Student: The target is the IrrE N-terminal-like domain-containing protein from Eubacteriales: MIPTDKLEFICRKCHIIKEFAPLPESILGYYYCDGNYYVILINESIRDDEKLYRCVLAEEIGHYRTTIGDITPRKYMCYRDRLTVDKKEHLALRWATDFMVPTGMLIDTLREWLQPTLDGLVEYFQVTKEFMLHKLRFMSKQNCLWDIDGKRSLYLANFPSVHIYERI

The starting nanobody, numbered sequentially, is: QVQLQESGGGLVQAGGSLRLSCAASGSISSFDLLGWYRQAPGKLRELVAAIDSDGIITYADSVKGRFTISRDNAKNTVYLQMNSLKAEDTAVYYCNAFRERDNGADDYWGQGTQVTVSS

Folding the sequences together gives this model.
Amino acid sequence: MIPTDKLEFICRKCHIIKEFAPLPESILGYYYCDGNYYVILINESIRDDEKLYRCVLAEEIGHYRTTIGDITPRKYMCYRDRLTVDKKEHLALRWATDFMVPTGMLIDTLREWLQPTLDGLVEYFQVTKEFMLHKLRFMSKQNCLWDIDGKRSLYLANFPSVHIYERI
Amino acid sequence: QVQLQESGGGLVQAGGSLRLSCAASGSISSFDLLGWYRQAPGKLRELVAAIDSDGIITYADSVKGRFTISRDNAKNTVYLQMNSLKAEDTAVYYCNAFRERDNGADDYWGQGTQVTVSS
């Protein structure tokens, strides 16, 4: 799993101001540039929800990474309500899921487990279930079948159904 | 790929000292962040100390003043000097090397070394 201090290091390195703020309940995070500064606001209501904080912060950094100086106020963003993602939000979420759940680490984790489960992946990577499902969806669009150990493969052709396929 | 190997763990009495070493199989000068993390049974892995490419160091509050991180780029080695050890420092200590990429990151971990502090 990627420790939270890595996300906060990126903010420091990139000179992104990260602040907790009293945002509307429907907005968990917000990224903008005000002409001189890159700013990420995190809803203070999720301060103590570490998994959700990690996912929200990663996605806002994803917006920084995939847009240059985005100063346009973004509309309300709820993780669940945004399953139909436009191109900018798709790129940001892909960056975030690849960063927090690197494909190689995911496959290595599956290789170590006899009976892998979605809940086990969620707990290992310390992300939300919805965030992990986004990662798996992105993988399904790259390949329908992912080798684990030469005997087992992760089968994603029927996503959101996820299956471990064993060869003879 | 870079492999990390920790050494220097062991059993020590409270108030004692240990020095951990982390040998890398390749150059450590290219990493954005080098660090030590620890995990006690039943707890999440936590940051102990990290040093960035500019030499800026971050310590967990619980170890400030007692632990010192350093690196030797010529030997591709990261060190953790642990002084005034306490029972709550008992954990597996992991070395980490981190580098951000355009899409994703390189995030290398060692196998860990056990540190046990007895009273």
């Amino acid at each position: 799993m990627i420790p939270t201090d890595k996300l906060e290091f990126i903010c420091r390195k990139c000179h992104i101001i990260k602040e907790f703020a009293p945002l509307p309940e429907s907005i968990l995070g917000y990224y903008y540039c005000d002409g001189n500064y890159y700013v990420i606001l995190i809803n203070e209501s999720i301060r103590d929800d570490e998994k959700l904080y990690r996912c929200v912060l990663a996605e806002e950094i994803g917006h920084y990474r995939t847009t240059i100086g985005d100063i346009t106020p973004r509309k309300y963003m709820c993780y669940r309500d945004r399953l139909t993602v436009d191109k900018k939000e798709h790129l940001a979420l892909r960056w975030a899921t690849d960063f927090m759940v690197p494909t190689g680490m995911l496959i290595d984790t599956l290789r170590e487990w006899l009976q892998p489960t979605l809940d086990g992946l969620v707990e290992y990577f310390q992300v939300t279930k919805e965030f992990m499902l986004h990662k798996l969806r992105f993988m399904s669009k790259q390949n329908c079948l992912w080798d684990i150990d030469g005997k087992r493969s992760l089968y994603l052709a029927n996503f959101p159904s996820v299956h471990i396929y064993e060869r003879i | 790929q870079v492999q990390l190997q920790e050494s220097g763990g062991g059993l020590v009495q409270a108030g004692g000292s240990l020095r951990l070493s982390c040998a890398a199989s390749g150059s450590i000068s290219s990493f954005d962040l080098l660090g030590w993390y620890r995990q006690a049974p039943g707890k999440l892995r936590e940051l102990v100390a990290a040093i960035d490419s500019d030499g800026i160091i971050t310590y967990a509050d619980s170890v400030k003043g007692r632990f010192t991180i350093s690196r030797d780029n010529a030997k591709n080695t990261v060190y953790l000097q642990m002084n005034s050890l306490k029972a709550e420092d008992t954990a597996v200590y992991y070395c980490n090397a981190f580098r951000e990429r355009d899409n994703g990151a390189d995030d290398y971990w060692g196998q860990g070394t056990q540190v046990t502090v007895s009273s």

Tutor: All structures and binding effects here are predicted by computer, not measured in a laboratory.

Student: What does D52S/F98I do? The binder's Asp52, in CDR2, touches target Phe9 and forms a salt bridge with Arg12. Phe98, in CDR3, rests against target Lys6, Phe9 and Phe99.

Tutor: It is expected to hurt badly, and no reliable pose emerges. Losing the charge, the aromatic ring or both could be responsible.

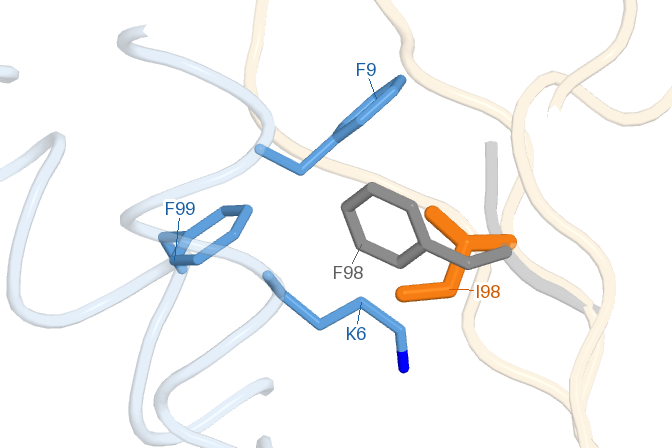
F98I overlaid on the earlier pose, with the old side chain gray, the new one orange, and target Lys6, Phe9 and Phe99 blue. Each close-up shows one of several predicted models, with close polar atoms joined by dashes; a bond that most other predictions lack is treated as absent in the text.

Student: And F98P/D102F? That replaces the same ring, along with CDR3's Asp102, which grazes target Trp95.

Tutor: Again the pair is expected to hurt greatly, leaving the placement uncertain. Proline offers less surface and restricts the backbone, though Phe102 may contribute.

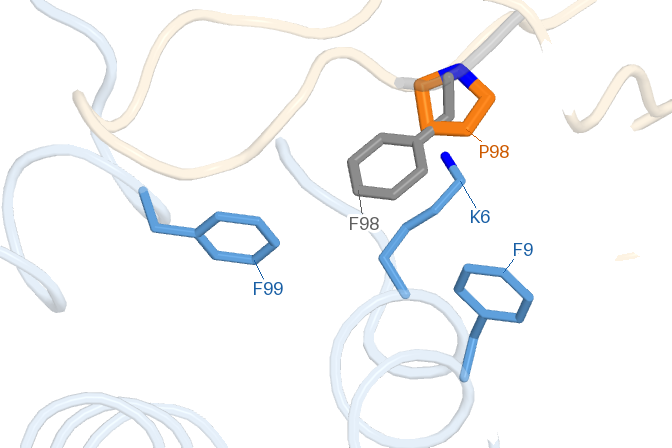
F98P overlaid on the earlier pose, near target Lys6, Phe9 and Phe99.

Student: What about I56H? Ile56, in CDR2, only brushes target Arg12.

Tutor: This is expected to help, and becomes the best design so far. His56 lies against Arg12 and hydrogen-bonds to it, which isoleucine's side chain cannot do. That probably explains the gain.

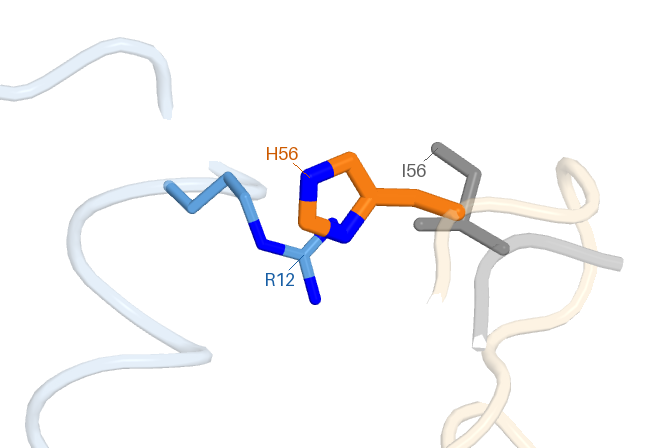
I56H beside target Arg12.

Student: How does L33I/N96R fare? Leu33, in CDR1, touches target Phe9, and Asn96, in CDR3, hydrogen-bonds to target Lys6.

Tutor: Expect it to hurt severely. With no dependable pose, I can only infer that arginine repels Lys6, or that isoleucine's earlier branching fits poorly against Phe9.

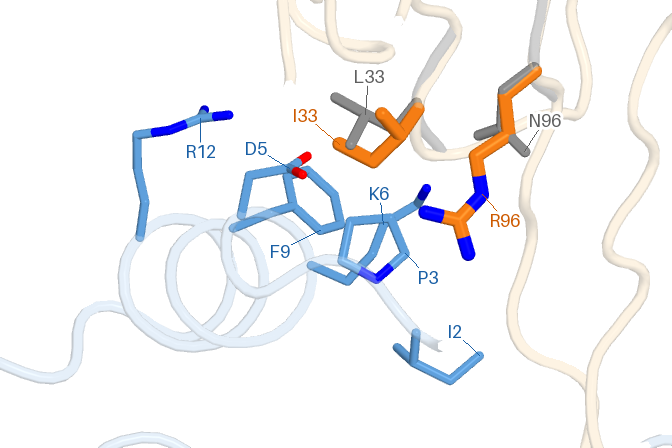
L33I/N96R overlaid on the earlier pose, near target residues including Lys6 and Phe9.

Student: What happens with N103S/D107N in CDR3? Asn103 has no consistent target contact, while Asp107 forms a salt bridge with target Lys6.

Tutor: Together they are expected to help greatly, and both are carried forward. Ser103 hydrogen-bonds to target Asp98. Asn107 gives up the salt bridge, but touches target Ile2 and hydrogen-bonds to the Met1 backbone. The binder's Ala105 also settles against target Phe99, while its Glu100 leaves Ile10. The loop seems better seated, though neither change can be credited alone.

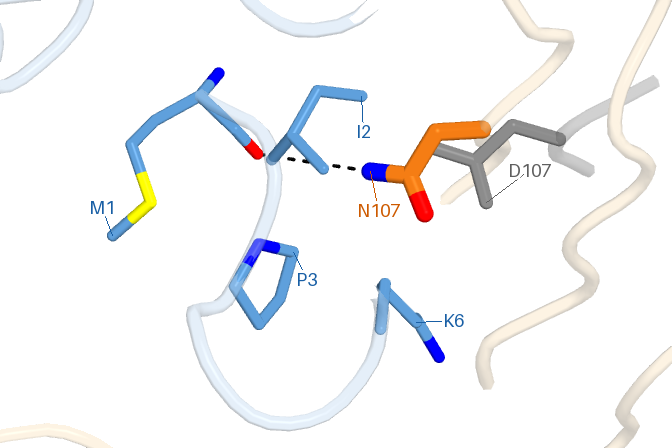
D107N with target Met1, Ile2, Pro3 and Lys6.

Student: And F98R alone? Phe98 now contacts target Lys6 and Phe99.

Tutor: That is expected to hurt a great deal, with no trustworthy pose. A positive charge beside Lys6 is probably a poor substitute for a ring that covers both the lysine's hydrocarbon stem and Phe99.

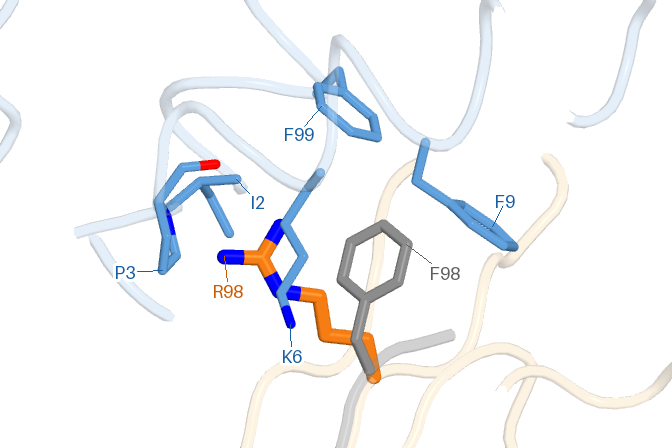
F98R overlaid on the earlier pose, near target residues including Lys6, Phe9 and Phe99.

Student: What of H56V/D102R? His56 lies against target Arg12, and Asp102 still grazes target Trp95.

Tutor: The pair is expected to help, giving a new best design so far. Yet Val56 has no lasting target contact, and Arg102 only grazes Trp95. The contacts don't explain the gain.

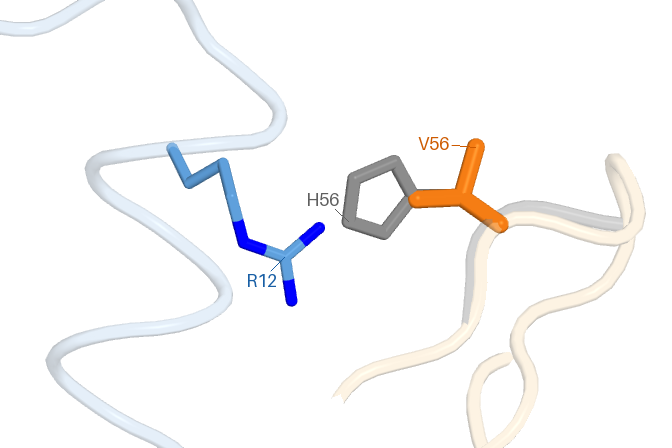
H56V beside target Arg12.

Student: How about L33I/E100A? Leu33 touches target Phe9. Glu100, in CDR3, forms a salt bridge with target Arg65 and rests on Phe99.

Tutor: It is expected to hurt heavily, and the binder cannot be placed reliably. Alanine lacks glutamate's reach and charge, but L33I also appeared in an earlier setback, so either could be responsible.

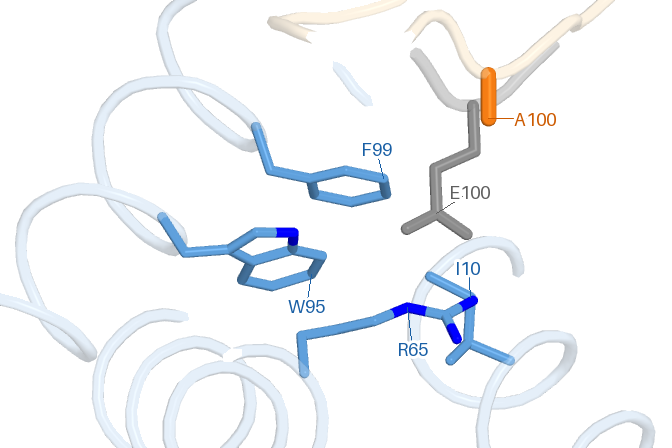
E100A overlaid on the earlier pose, near target Ile10, Arg65, Trp95 and Phe99.

Student: What does A105I do? Ala105 sits against target Phe99.

Tutor: This single change is expected to hurt sharply. Ile105 still touches Phe99, but the binder's Glu100 loses that contact, and Ser103 loses its bond to target Asp98. The extra bulk probably displaces the loop. Gains elsewhere don't compensate: the binder's Leu44 reaches target Gln126, and its Asp52 and Val56 reach Arg12.

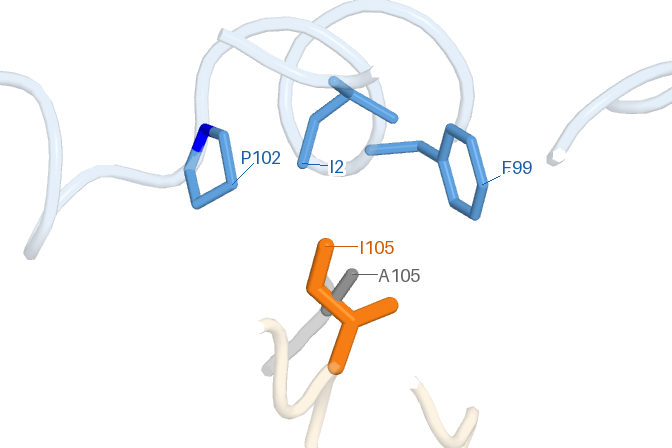
A105I with target Ile2, Phe99 and Pro102.

Student: And V56I/G104N? Val56 has no regular target contact, and Gly104, in CDR3, skims target Asp98 and Phe99.

Tutor: The pair is expected to hurt greatly. Ile56 just brushes Arg12, and Asn104 finds no stable partner. Ser103 again loses target Asp98, and Glu100 loses Phe99. The loop may need glycine's flexibility, though that change isn't isolated.

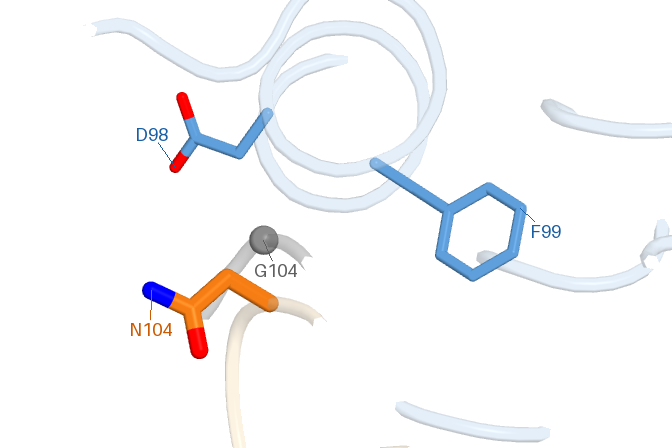
G104N with target Asp98 and Phe99.

Student: What about D52S/F98D? Asp52 touches target Phe9, and Phe98 touches target Lys6 and Phe99.

Tutor: Expect this to hurt badly. The binder's Asp98 forms salt bridges with target Lys6 and Arg65, while Ser52 merely grazes target Lys13. The pose shifts, costing framework Tyr37 its hydrogen bonds to target Asp5 and Lys6, and CDR1's Asp32 its contact with Phe9. New charge pairs apparently cannot make up for the lost fit.

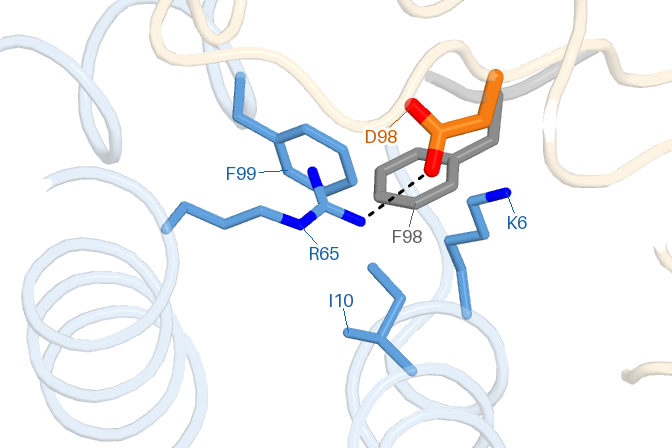
F98D with the old binder overlaid on the new pose, near target Lys6, Ile10, Arg65 and Phe99.

Student: How does G104H/A105F turn out? Gly104 skims target Asp98 and Phe99, and Ala105 rests on Phe99.

Tutor: It is expected to hurt severely, and no convincing pose remains. Two rings replacing two tiny residues probably crowd the loop against the target's helix.

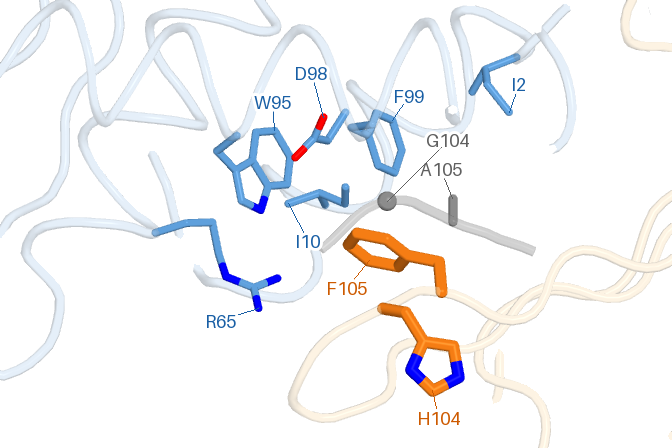
G104H/A105F overlaid on the earlier pose, near target residues including Trp95, Asp98 and Phe99.

Student: And V56Y/A105M? Val56 has no persistent partner, while Ala105 touches target Phe99.

Tutor: These are expected to hurt. Tyr56 reaches target Arg12, and Met105 spreads over target Ile2, Phe99 and Pro102. However, Ser103 loses target Asp98, Glu100 loses Phe99, and Asn107 loses Ile2. As with isoleucine, a larger residue at 105 may unseat its neighbors.

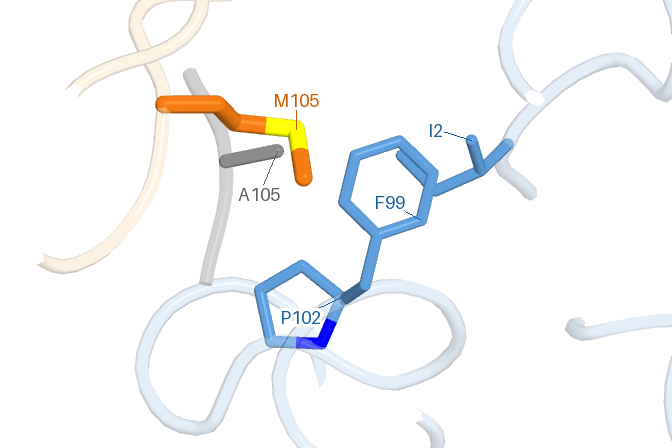
A105M with target Ile2, Phe99 and Pro102.

Student: What happens with D52E/E100L? Asp52 touches target Phe9, and Glu100 pairs with target Arg65 while resting on Phe99.

Tutor: This design is expected to hurt considerably. Glu52 keeps Phe9 and adds a salt bridge with target Arg12. Leu100 touches target Ile10 and Arg65 but cannot pair with the charge, and Ser103 loses target Asp98. Those losses may outweigh the new bridge.

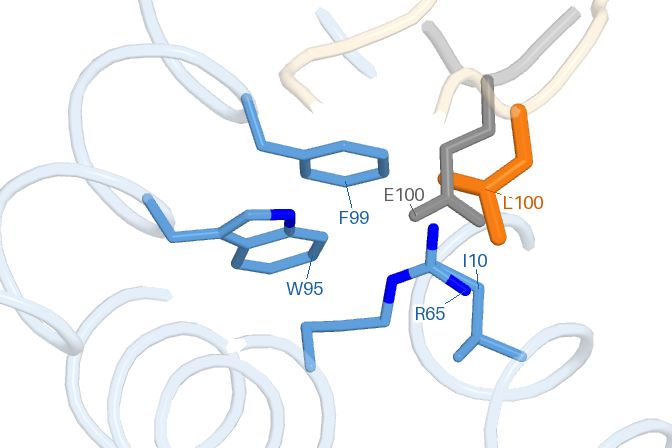
E100L with target Ile10, Arg65, Trp95 and Phe99.

Student: What about R102W/N107G? Arg102 grazes target Trp95, and Asn107 lies against target Ile2.

Tutor: They are expected to hurt greatly. Trp102 leans on target Arg65, and its backbone hydrogen-bonds to Trp95. Gly107 leaves Ile2 and only brushes the target's Met105. Losing the Ile2 contact and loosening the loop could explain it, but tryptophan may share the blame.

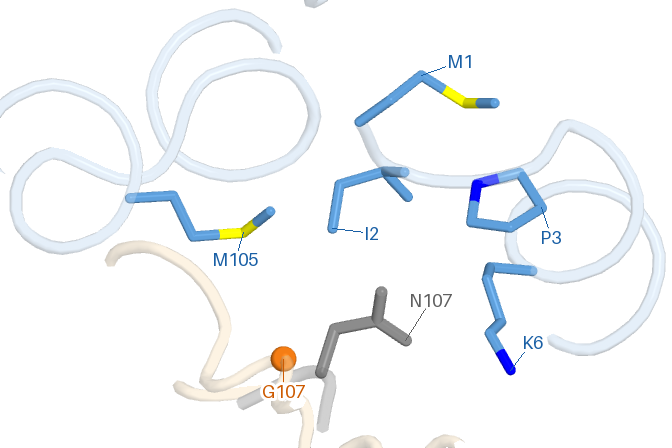
N107G with target Met1, Ile2, Pro3, Lys6 and Met105.

Student: And E100D/G104A? Glu100 contacts target Arg65 and Phe99, and Gly104 skims target Asp98 and Phe99.

Tutor: The pair is expected to hurt. Asp100 keeps the Arg65 salt bridge but touches target Ile10 instead of Phe99. Ala104 has no steady partner, and Ser103 loses target Asp98. Keeping the charge seems insufficient when the acid is shorter and the glycine is gone.

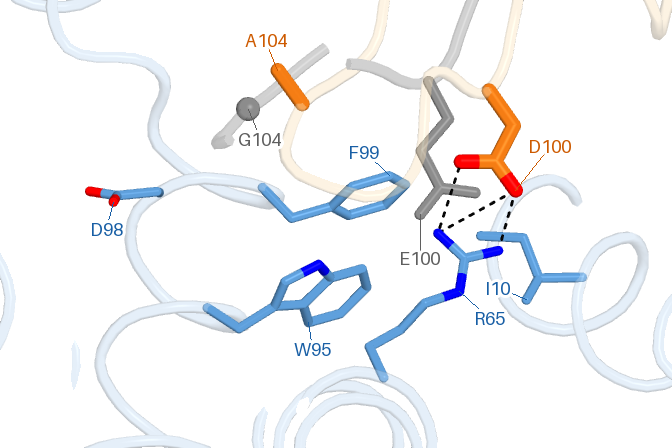
E100D/G104A with target Ile10, Arg65, Trp95, Asp98 and Phe99.

Student: Which design is best overall, and what does this target want?

Tutor: The best carries I56V/D102R/N103S/D107N. It has a confidently predicted interface and is expected to bind far better than the start: QVQLQESGGGLVQAGGSLRLSCAASGSISSFDLLGWYRQAPGKLRELVAAIDSDGVITYADSVKGRFTISRDNAKNTVYLQMNSLKAEDTAVYYCNAFRERRSGADNYWGQGTQVTVSS

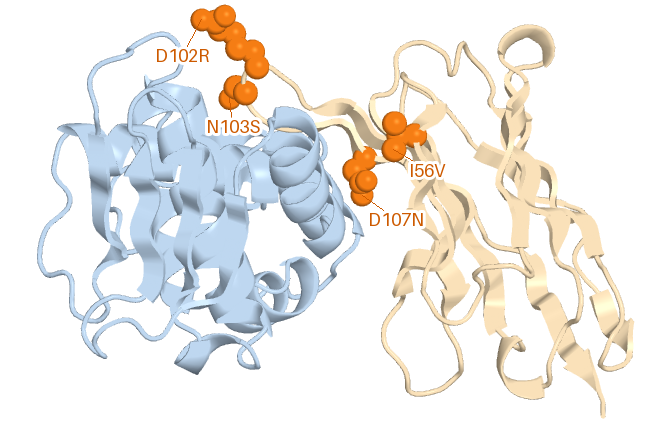
The final complex, with the target pale blue, the binder pale orange, and side chains that differ from the start as orange spheres.

Tutor: The predictions favor an aromatic Phe98 against target Lys6 and Phe99, with Asn96 and Tyr37 hydrogen-bonding to that lysine. The binder's Asp32, Leu33 and Asp52 surround target Phe9, and its Asp54 pairs with Lys13. Framework Tyr37, Leu47 and Trp109 cover target Pro3 and Asp5.

In the rest of CDR3, they favor a long acid at 100 for target Arg65, serine at 103 for target Asp98, small residues at 104 and 105 beside Phe99, and neutral asparagine at 107 against Ile2. Val56 and Arg102 are favored as a pair, for unclear reasons. Many of these preferences rest on paired changes or contacts alone, so they are tentative.

The predictions argue against positive charge near target Lys6, removing the ring at 98, and enlarging Gly104 or Ala105. Extra contacts, even salt bridges, tend not to pay when they come with a disturbed CDR3 fit against target Asp98 and Phe99.